The starting design was an antibody Fv modelled against a short-chain dehydrogenase from Actinomycetes, possibly a single domain of that enzyme.

Target sequence: MPVVMIGSAPTNLTDTVLAQLRDAGWDVAPDESGPVDAVVVDAGLAEGTVNDTAVAELLAGARRWPFHSGDAGGGAIVVVGSRDQLGSGKRAEAAAVAGALASVVRSLALELAPAQVRVNLVAPFDPSVEDVRSLLPTPVAVEDVAATVAFLADPRSSYITGQILFCCGGASLLSSLSV

Starting design: VH: EVQLQQSGAELVKPGASVKLSCTASGFRITRYFMHWVKQRPEQGLEWIGRIIPVEGSTKYDPKFQGKATITADTSSNTAYLQLSSLTSEDTAVYYCARGENMGYWGQGTTLTVSS VL: DIVLTQSQKFMSTSVGDRVSVTCKASQNIRRDLAWYQQKPGQSPKALIYSARYRFSGVPDRFTGSGSGTDFTLTISNVQSEDLAEYFCQQNRTTIPTFGGGTKLEIK

A model of the two together, with the target as the first chain:
């Protein structure tokens, strides 16, 4: 049975991820007491929040979390960041943190690959920021973002590391095509 | 040392409101779910609800919707349970607990509702 | 609501014995069951999560088993300090519910 823990302060999103992983047969670890197969980190960047400790906490945690060791070793770190990493005309400080997180995820993927630990980031759509429309006609739900996080935690995504996945219904494509 | 220190026993009249507190030491409540649980001798343990302190978001058992309000003050590292329109059915011991699996519990607060 | 039934409200045993406390769920909850111990005059203490894993600091003589609807907490080599009430709790749904409890007395 795979085991997941939350590597950050809990949020509604991480609560939703845990519910979905339990439905898929995962157990939730109460803390860092034993080996885990995945760690989910919500960097707390929702609504343009500037979380200036997110990078340091991720770095410290990634080097401490109790992944399996040896030939059976490995695991996954899934970080929830922000599409602000693409730039934001009104949220430059939040964009800076989001960009730093994306870079750190790539660096940790390189660092932890010998230990078979994958490191990926999900950048969700945030409808609170501006009149940005998704290409898909339905509004984003927390469950949509959580499903993407759960996929990257799952061993079936075992060849995916160092990646930034926008969970935005195509909004990133529309934003890059309009000024 | 991890500790959840709850406020002292309360004796209140029917119809009043009360606010119970749960102060954490040795950890930050922003790192955990914070739960409230009611215990009566004949009815056992009943989960009231929980709060995600960093967001302020709450979930309640429908039986306590409108009766209970859970809040948190991150600056004082304290969670609160407010109970309104008190009746004799609210006489109980109330516990706070932390974490997804409710792994650590406070000492409990006895509430007596009596005319 | 998921109802958890602990059919034995009272059990009596002796130091050194092996005793089993049962919990039956009204529907399939997979492994989403926890066990708590409450000694007289104390708050609940977590023993088991996910049906079978011990919380840190819980002695090896406490073991959990079961899945689906039928769950068991087994106490081997019972000690006098195990005098307590034992509750099961499910977290399969967003609203956790508790069993009615089983009081264990030690002769």
């Amino acid at each position: 049975m795979p085991v997941v823990m939350i590597g950050s302060a809990p949020t509604n999103l991480t609560d939703t991820v845990l519910a979905q992983l339990r439905d898929a047969g995962w157990d939730v670890a109460p803390d860092e007491s034993g080996p885990v197969d995945a760690v989910v980190v919500d960097a707390g960047l929702a609504e343009g929040t500037v979380n200036d400790t997110a990078v340091a906490e991720l770095l410290a945690g990634a080097r401490r979390w109790p992944f399996h060791s040896g030939d059976a070793g490995g695991g996954a770190i899934v970080v929830v960041g922000s599409r602000d990493q693409l730039g934001s005309g009104k949220r430059a400080e939040a964009a800076a943190v989001a960009g730093a997180l994306a870079s750190v995820v790539r660096s940790l993927a390189l660092e932890l690959a010998p230990a078979q630990v994958r490191v990926n980031l999900v950048a969700p759509f945030d409808p609170s920021v501006e009149d940005v429309r998704s290409l898909l006609p339905t509004p984003v739900a927390v469950e949509d973002v959580a499903a993407t996080v759960a996929f990257l935690a799952d061993p079936r995504s075992s060849y995916i590391t160092g990646q930034i996945l926008f969970c935005c219904g195509g909004a990133s494509l529309l934003s890059s095509l309009s000024v | 040392e991890v500790q959840l220190q709850q406020s002292g026993a309360e004796l209140v009249k029917p119809g009043a409101s009360v606010k119970l507190s749960c102060t954490a030491s040795g950890f930050r409540i922003t790192r955990y779910f914070m739960h409230w649980v009611k215990q009566r001798p004949e009815q056992g343990l009943e989960w009231i609800g929980r709060i995600i302190p960093v967001e302020g978001s709450t979930k309640y058992d429908p039986k306590f919707q409108g009766k209970a309000t859970i809040t948190a003050d991150t600056s004082s590292n304290t969670a609160y349970l407010q109970l309104s329109s008190l009746t004799s059915e609210d006489t109980a011991v109330y516990y706070c607990a932390r974490g997804e699996n409710m792994g650590y519990w406070g000492q409990g607060t006895t509430l007596t509702v009596s005319s | 609501d998921i109802v958890l039934t602990q059919s034995q409200k009272f059990m009596s045993t002796s130091v050194g014995d092996r005793v089993s406390v049962t919990c039956k769920a009204s529907q399939n909850i997979r492994r989403d069951l926890a066990w708590y111990q409450q000694k007289p005059g104390q708050s609940p203490k977590a023993l088991i999560y996910s049906a079978r894993y011990r919380f840190s600091g819980v002695p090896d003589r406490f073991t959990g088993s079961g899945s689906g609807t039928d769950f068991t907490l087994t106490i081997s080599n019972v000690q006098s300090e195990d005098l307590a009430e034992y509750f099961c709790q499910q977290n399969r749904t967003t609203i956790p519910t508790f069993g009615g409890g089983t009081k264990l007395e030690i002769k």

Residues are numbered sequentially along each chain, without an antibody numbering scheme. Binder residues carry VH or VL, and the others belong to the target. Every structure was modelled, and every binding outcome is a prediction drawn from the modelled interface rather than a measurement.

The Fv sat over the target's N-terminal region. VH F33, I52, V54 and E55 covered the stretch from target A9 to D15, with VH R50 and K59 forming salt bridges to D15 and VH R31 to target E57. VH E100 lay against the target helix at L18, paired with R22 but also close to D15. VL R30 and R92 met target D23, while VL R31, S50 and Y53 gathered around target D27. VH N101, VL Y49 and VL F55 rested on target P30. This design was the initial reference, and each round was built on and compared with the reference of the time.

## Round 1: VL R30->Q

The edit VL R30->Q, in CDR-L1, was predicted to be neutral. The arginine had lain against target D23 and hydrogen-bonded to the backbone of R22 and D23, where the helix ends. Glutamine only grazed these residues and G25, while VL R92 picked up a hydrogen bond to the target R22 backbone. That substitute bond may have covered the loss. The reference was kept.

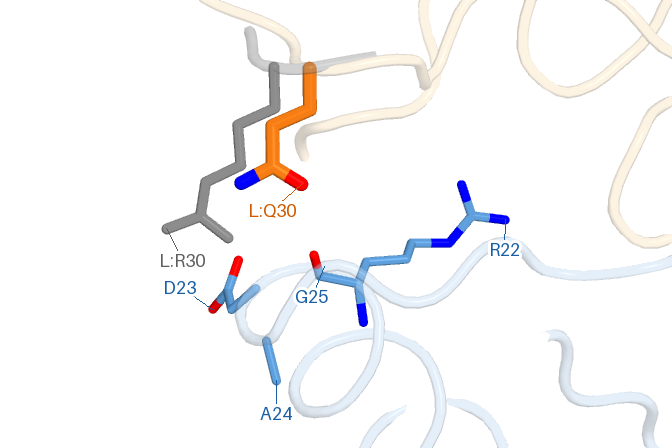
VL R30->Q beside target R22, D23, A24 and G25, with the old side chain in gray, the new one in orange and target residues in blue. In every panel, a dashed line is a polar contact in that particular model; the text follows the consensus of the predictions, so the two can differ.

## Round 2: VH R31->K

With VH R31->K in CDR-H1, computed binding stayed about level. Lysine formed the same salt bridge to target E57 that arginine had made. Either long, positive side chain could evidently reach the carboxylate, and the edit was not carried forward.

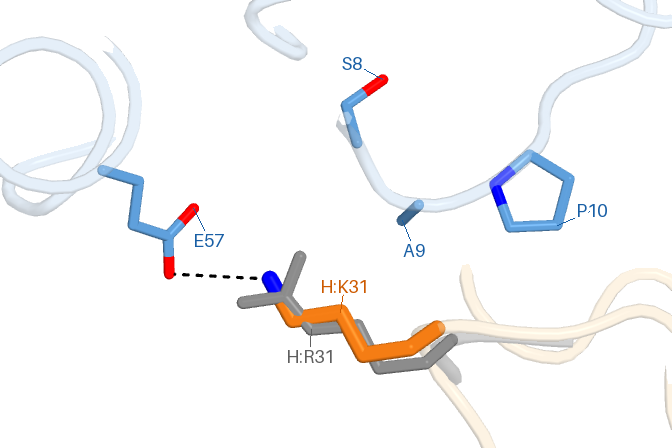
VH R31->K with target S8, A9, P10 and E57.

## Round 3: VH E55->N

Predicted affinity decreased with VH E55->N, in CDR-H2. Glutamate had rested on target T11 and hydrogen-bonded to the backbone of N12, at the start of the helix. Asparagine gave up both and bonded to target E47 instead. Being a carbon shorter and uncharged, it was probably less suited to reaching and holding that backbone, and the new bond did not make up the difference. The reference retained glutamate.

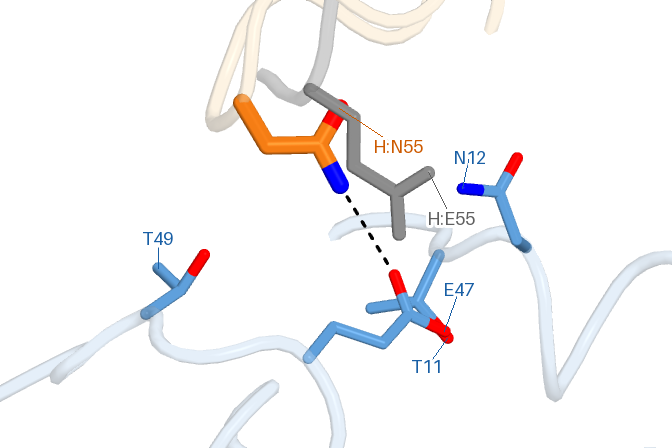
VH E55->N among target T11, N12, E47 and T49.

## Round 4: VH Y32->F + VL R52->P + VL F55->L

Together, VH Y32->F + VL R52->P + VL F55->L were predicted to be strongly deleterious. The variant could not be placed reliably on the target, so its contacts were unknown. In the reference, VH Y32 in CDR-H1 only brushed target P10 and VL R52 only brushed M1, whereas VL F55 lay against P30. Proline may have distorted CDR-L2, or leucine may have been a poorer partner for P30 than a flat ring, but the effects could not be separated. The set was dropped.

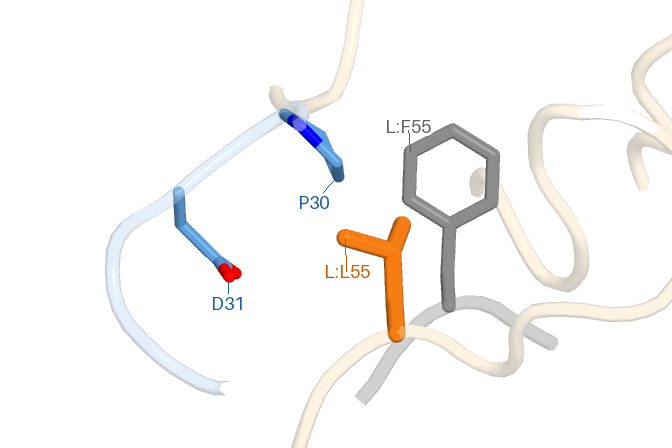
VL F55->L next to target P30 and D31.

## Round 5: VH I52->R

Computed binding went down sharply with VH I52->R, in CDR-H2. Isoleucine had fitted against target P10 and T11, and with arginine there was no trustworthy bound arrangement. Since this was a lone edit, the position itself appeared sensitive. A long, charged side chain probably could not settle where a compact hydrophobic one had covered the loop. The reference stood.

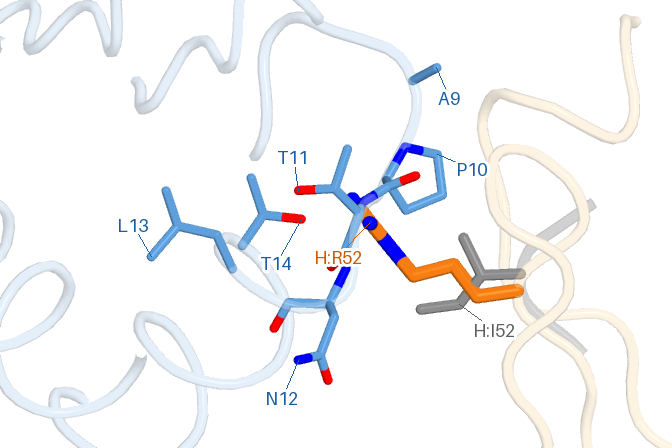
VH I52->R, with the variant laid onto the earlier design's pose, beside target A9 through T14.

## Round 6: VL D32->Y

The CDR-L1 edit VL D32->Y was predicted to diminish binding severely. Aspartate had made only marginal contact with target R22, yet replacing it left the binding orientation uncertain. So light a contact did not explain so large a drop. The ring may have crowded the space, or the negative charge may have mattered near R22 and the binder's own arginines. Aspartate stayed.

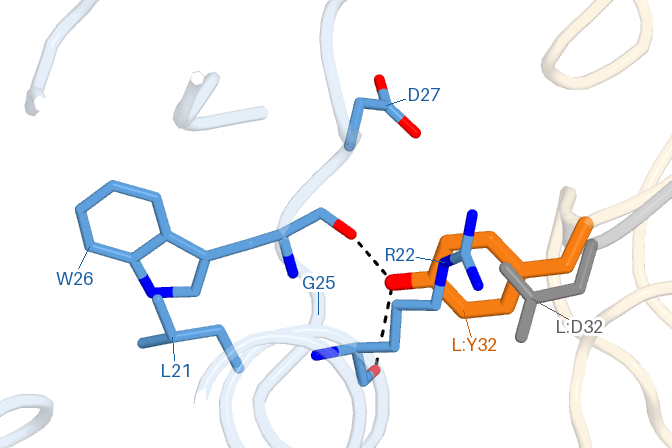
VL D32->Y with target L21, R22, G25, W26 and D27.

## Round 7: VH F33->D + VL R30->I + VL Y53->L

For VH F33->D + VL R30->I + VL Y53->L, predicted affinity decreased greatly, and no dependable complex emerged. VH F33 in CDR-H1 had covered target P10 and D15, VL R30 had held the helix end, and VL Y53 in CDR-L2 had leaned on target D27. Aspartate at VH 33 was a plausible culprit, since it would remove a ring and bring negative charge toward D15. The two aliphatic replacements also offered nothing polar to acidic neighbours, so the cause remained open. None was kept.

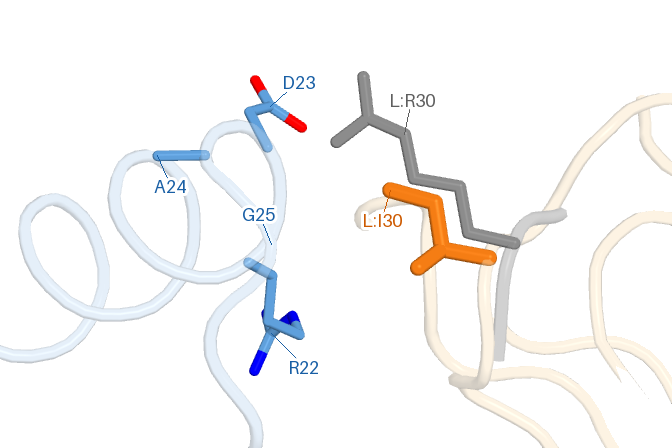
VL R30->I, with the variant laid onto the earlier design's pose, near target R22, D23, A24 and G25.

## Round 8: VL Y53->R

On its own, VL Y53->R in CDR-L2 was predicted to boost binding. Tyrosine had simply rested against target D27. Arginine formed a salt bridge with that aspartate and a hydrogen bond to the backbone of target M1. The gain likely came from giving an acidic loop residue a complementary charge, on a side chain long enough to reach the nearby N-terminus as well. This variant became the reference.

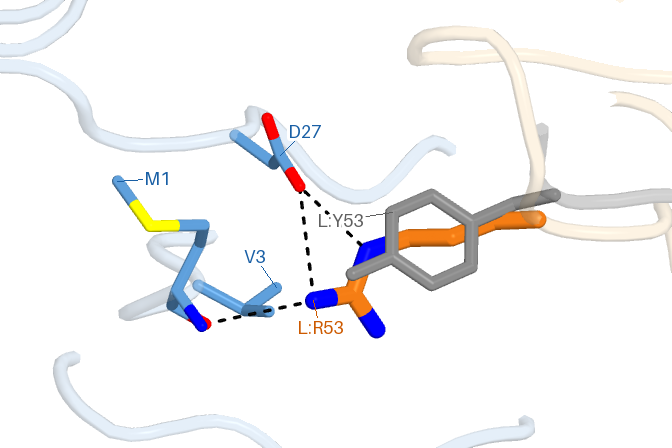
VL Y53->R with target M1, V3 and D27.

## Round 9: VH R31->Y + VH F33->Y + VH R50->Y

The combination VH R31->Y + VH F33->Y + VH R50->Y was predicted to be highly deleterious, and the modelling did not settle on a binding mode. In the current reference, VH R31 lay against target S8, VH F33 against P10 and D15, and VH R50 in CDR-H2 formed its salt bridge with D15. Tyrosine could not replace that charge pair, and the added rings may have crowded one another, although no single edit could be blamed. The reference was unchanged.

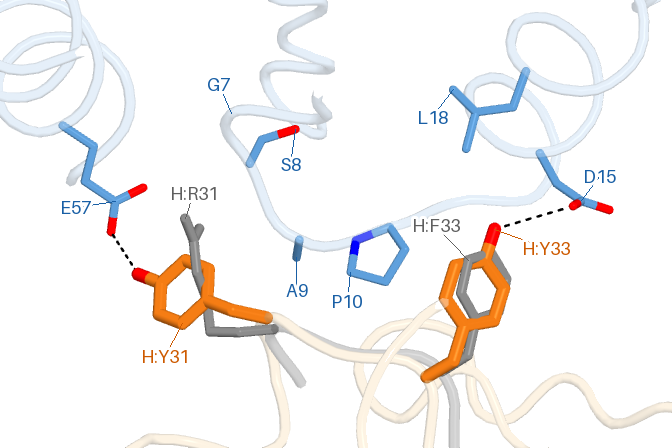
VH R31->Y and VH F33->Y with target S8, A9, P10, D15, L18 and E57.

## Round 10: VH R31->S + VH V54->L + VH E100->Y

Computed binding went up substantially with VH R31->S + VH V54->L + VH E100->Y. In CDR-H3, glutamate had paired with target R22 but at the price of sitting near the like charge of D15. Tyrosine removed that repulsion, still lay against L18, R22 and V28, and hydrogen-bonded to R22. In CDR-H2, the longer leucine kept target A9 and reached N51. Serine at VH 31 left target S8 and only skimmed A9 and P10.

Elsewhere, VL S50 gained a hydrogen bond to target D27, and VH E55 came up against target E47 despite their like charges. An uncharged ring on a partly hydrophobic patch was an appealing explanation for the gain, but the credit belonged to the set. All three edits entered the new reference.

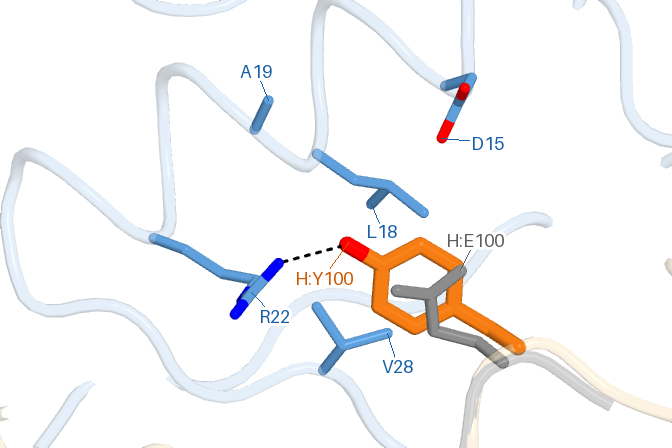
VH E100->Y with target D15, L18, A19, R22 and V28.

## Round 11: VH S31->K

Predicted affinity hardly moved with VH S31->K. Where serine had scarcely met the target, lysine restored the salt bridge from CDR-H1 to target E57. Such a bridge may be worth little at the edge of an interface, where water competes for both charges and a flexible side chain must be held still. Serine remained in the reference.

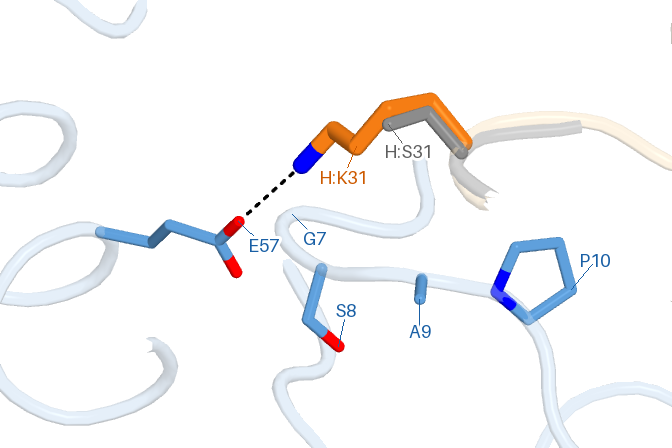
VH S31->K near target G7, S8, A9, P10 and E57.

## Round 12: VH L54->V + VH E55->Q + VH Y100->L

The edits VH L54->V + VH E55->Q + VH Y100->L were predicted to diminish binding greatly. Valine lost target N51 and only grazed A9 and P10. Glutamine kept T11 and the N12 backbone bond, and replaced the repulsion with E47 by a hydrogen bond, but lost the bond to the N12 side chain. Leucine at VH 100 touched target I6 and L18 while giving up R22 and V28.

VL D32 moved against target R22, but the VH K59 salt bridge to D15 disappeared, as did the VL S50 bond to D27 and the VL N91 backbone bond to R22. The smaller side chains may have let the whole interface shift. The variant was set aside.

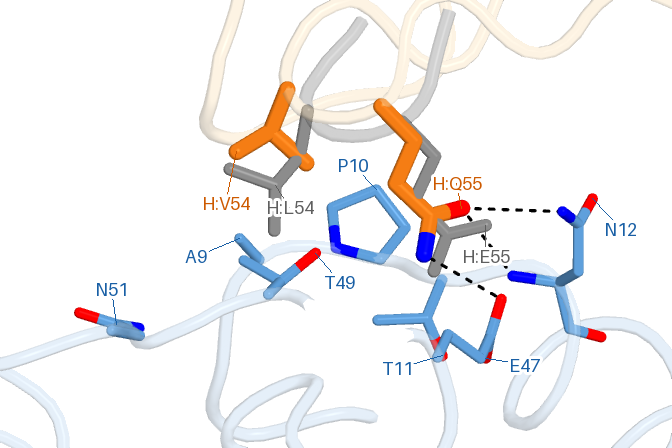
VH E55->Q and VH L54->V with target A9, P10, T11, N12, E47 and N51.

## Round 13: VH R50->H + VL Y49->L + VL S56->K

With VH R50->H + VL Y49->L + VL S56->K, computed binding went down steeply, and the variant's placement was too uncertain to read. VH R50 had paired with target D15, the framework residue VL Y49 had covered A29 and P30, and VL S56 in CDR-L2 had hydrogen-bonded to target S33. Histidine, shorter and mostly uncharged, would be a weak stand-in for arginine. Both variants lacking VH R50 had lost a reliable placement, which hinted at its importance, though each carried other edits. Nothing was carried forward.

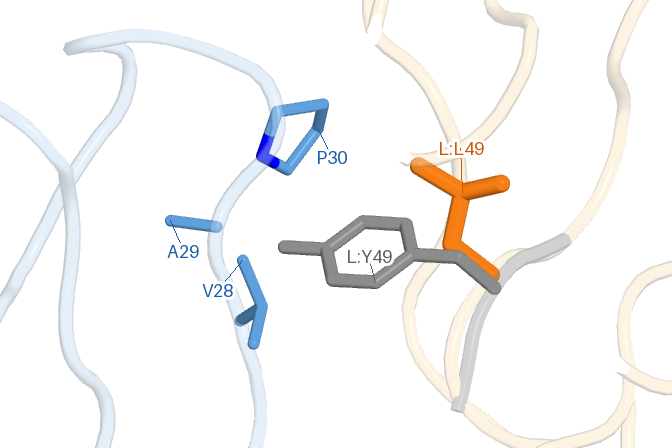
VL Y49->L, with the variant laid onto the earlier design's pose, beside target V28, A29 and P30.

## Round 14: VH Y32->M + VH F33->L + VL S50->R

Predicted affinity decreased by a wide margin for VH Y32->M + VH F33->L + VL S50->R. Methionine at VH 32 was as peripheral as tyrosine had been. Leucine at VH 33 kept target P10 but lost I6 and D15. In CDR-L2, arginine exchanged serine's hydrogen bond to target D27 for a salt bridge and bonded to the W26 backbone, but it also approached the positive R22.

The VH K59 bridge to target D15 was lost, along with the packing of VH E55 on E47 and VL R30 on D23. Thinner packing and new repulsion could each have outweighed the added salt bridge. The reference held.

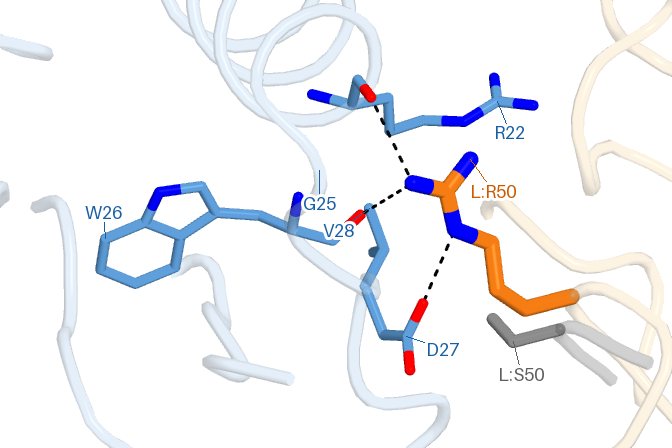
VL S50->R among target R22, G25, W26, D27 and V28.

## Round 15: VH T30->L + VL R30->Y + VL F55->Y

The set VH T30->L + VL R30->Y + VL F55->Y was predicted to be neutral. Leucine in CDR-H1, like threonine, stayed at the fringe of target A9 and P10. Tyrosine at VL 55 preserved the ring contact with P30. Tyrosine at VL 30 lost the hold on target D23 and found no stable partner, which suggested, as round 1 had, that this arginine contributed little. The edits were not adopted.

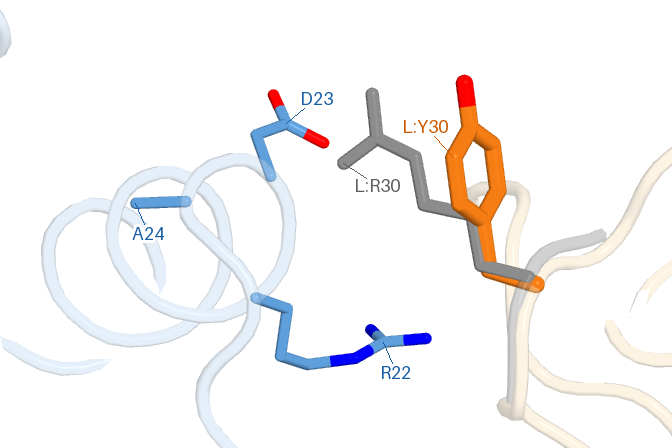
VL R30->Y near target R22, D23 and A24.

## Round 16: VH F33->Y + VH N101->W + VL R30->K

Computed binding was essentially unchanged by VH F33->Y + VH N101->W + VL R30->K. Tyrosine kept target P10 and D15 and added a hydrogen bond to D15, but lost I6. Tryptophan in CDR-H3 kept the bond to the target V28 backbone but not the contact with P30. Lysine still bonded to the D23 backbone without packing on that residue, and VL S50 lost its bond to D27.

Small gains and losses may have cancelled. The tolerance of VH Y33 here suggested that the drop in round 9 owed more to the other edits or to their combination. The reference was retained.

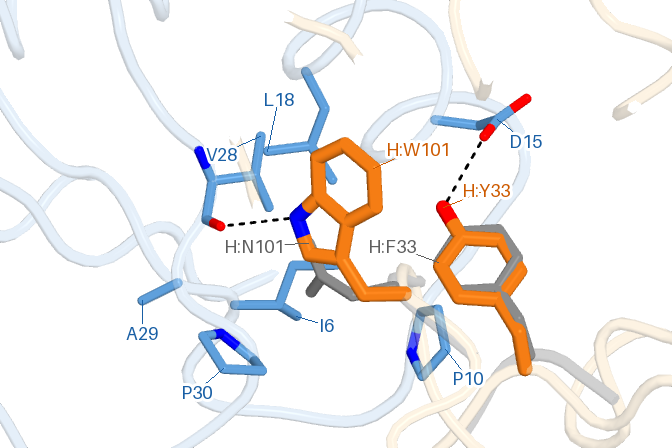
VH F33->Y and VH N101->W with target I6, P10, D15, V28 and P30.

## Round 17: VL R31->F

In CDR-L1, VL R31->F was predicted to be neutral. Phenylalanine kept the contact with target M1 but lost arginine's hydrogen bond to the G25 backbone and its salt bridge to D27. VL R30 also slipped off target D23. However, VL R52 formed its own bridge to D27, and this handover probably cushioned the loss. The reference stayed as it was.

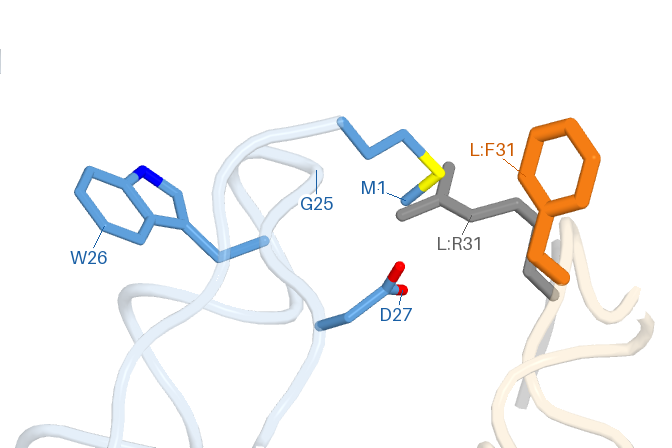
VL R31->F with target M1, G25, W26 and D27.

## The best design

The best design was the reference from round 10, carrying VH R31->S + VH V54->L + VH E100->Y + VL Y53->R. Its predicted affinity was far above that of the starting design, and its interface was modelled with confidence.

Final design: VH: EVQLQQSGAELVKPGASVKLSCTASGFRITSYFMHWVKQRPEQGLEWIGRIIPLEGSTKYDPKFQGKATITADTSSNTAYLQLSSLTSEDTAVYYCARGYNMGYWGQGTTLTVSS VL: DIVLTQSQKFMSTSVGDRVSVTCKASQNIRRDLAWYQQKPGQSPKALIYSARRRFSGVPDRFTGSGSGTDFTLTISNVQSEDLAEYFCQQNRTTIPTFGGGTKLEIK

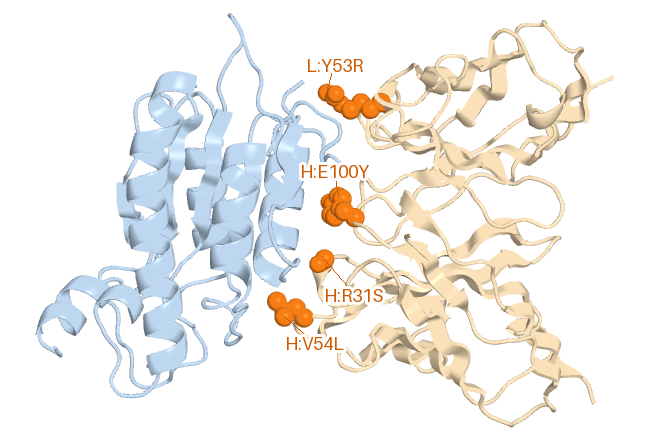
The whole final complex, with the target in pale blue, the binder in pale orange and the side chains that differ from the start as orange spheres.

## What the predictions favored

Around target A9 to N12, the predictions favored close packing: isoleucine at VH 52, an aromatic ring at VH 33, and glutamate at VH 55 reaching the N12 backbone. Leucine at VH 54 and tyrosine at VH 100, over target L18, R22 and V28, belonged to the largest gain, though neither was tested alone. Rings at VL 49 and VL 55 covered target P30.

The acidic target residues were best met with positive charge: VH R50 and K59 at D15, VL R92 at D23 and, with the clearest evidence, VL R53 at D27. Target R22 paired with VL D32 in the best design and hydrogen-bonded to VL N91. VH 31, VL 30 and VL 31 tolerated quite different side chains, and a salt bridge to target E57 brought no evident benefit.

The predictions argued against arginine at VH 52, tyrosine at VL 32 and asparagine at VH 55. Less certainly, since the edits came in groups, they also argued against removing VH R50, replacing the interface rings with leucine, and placing negative charge near target D15 or positive charge near target R22.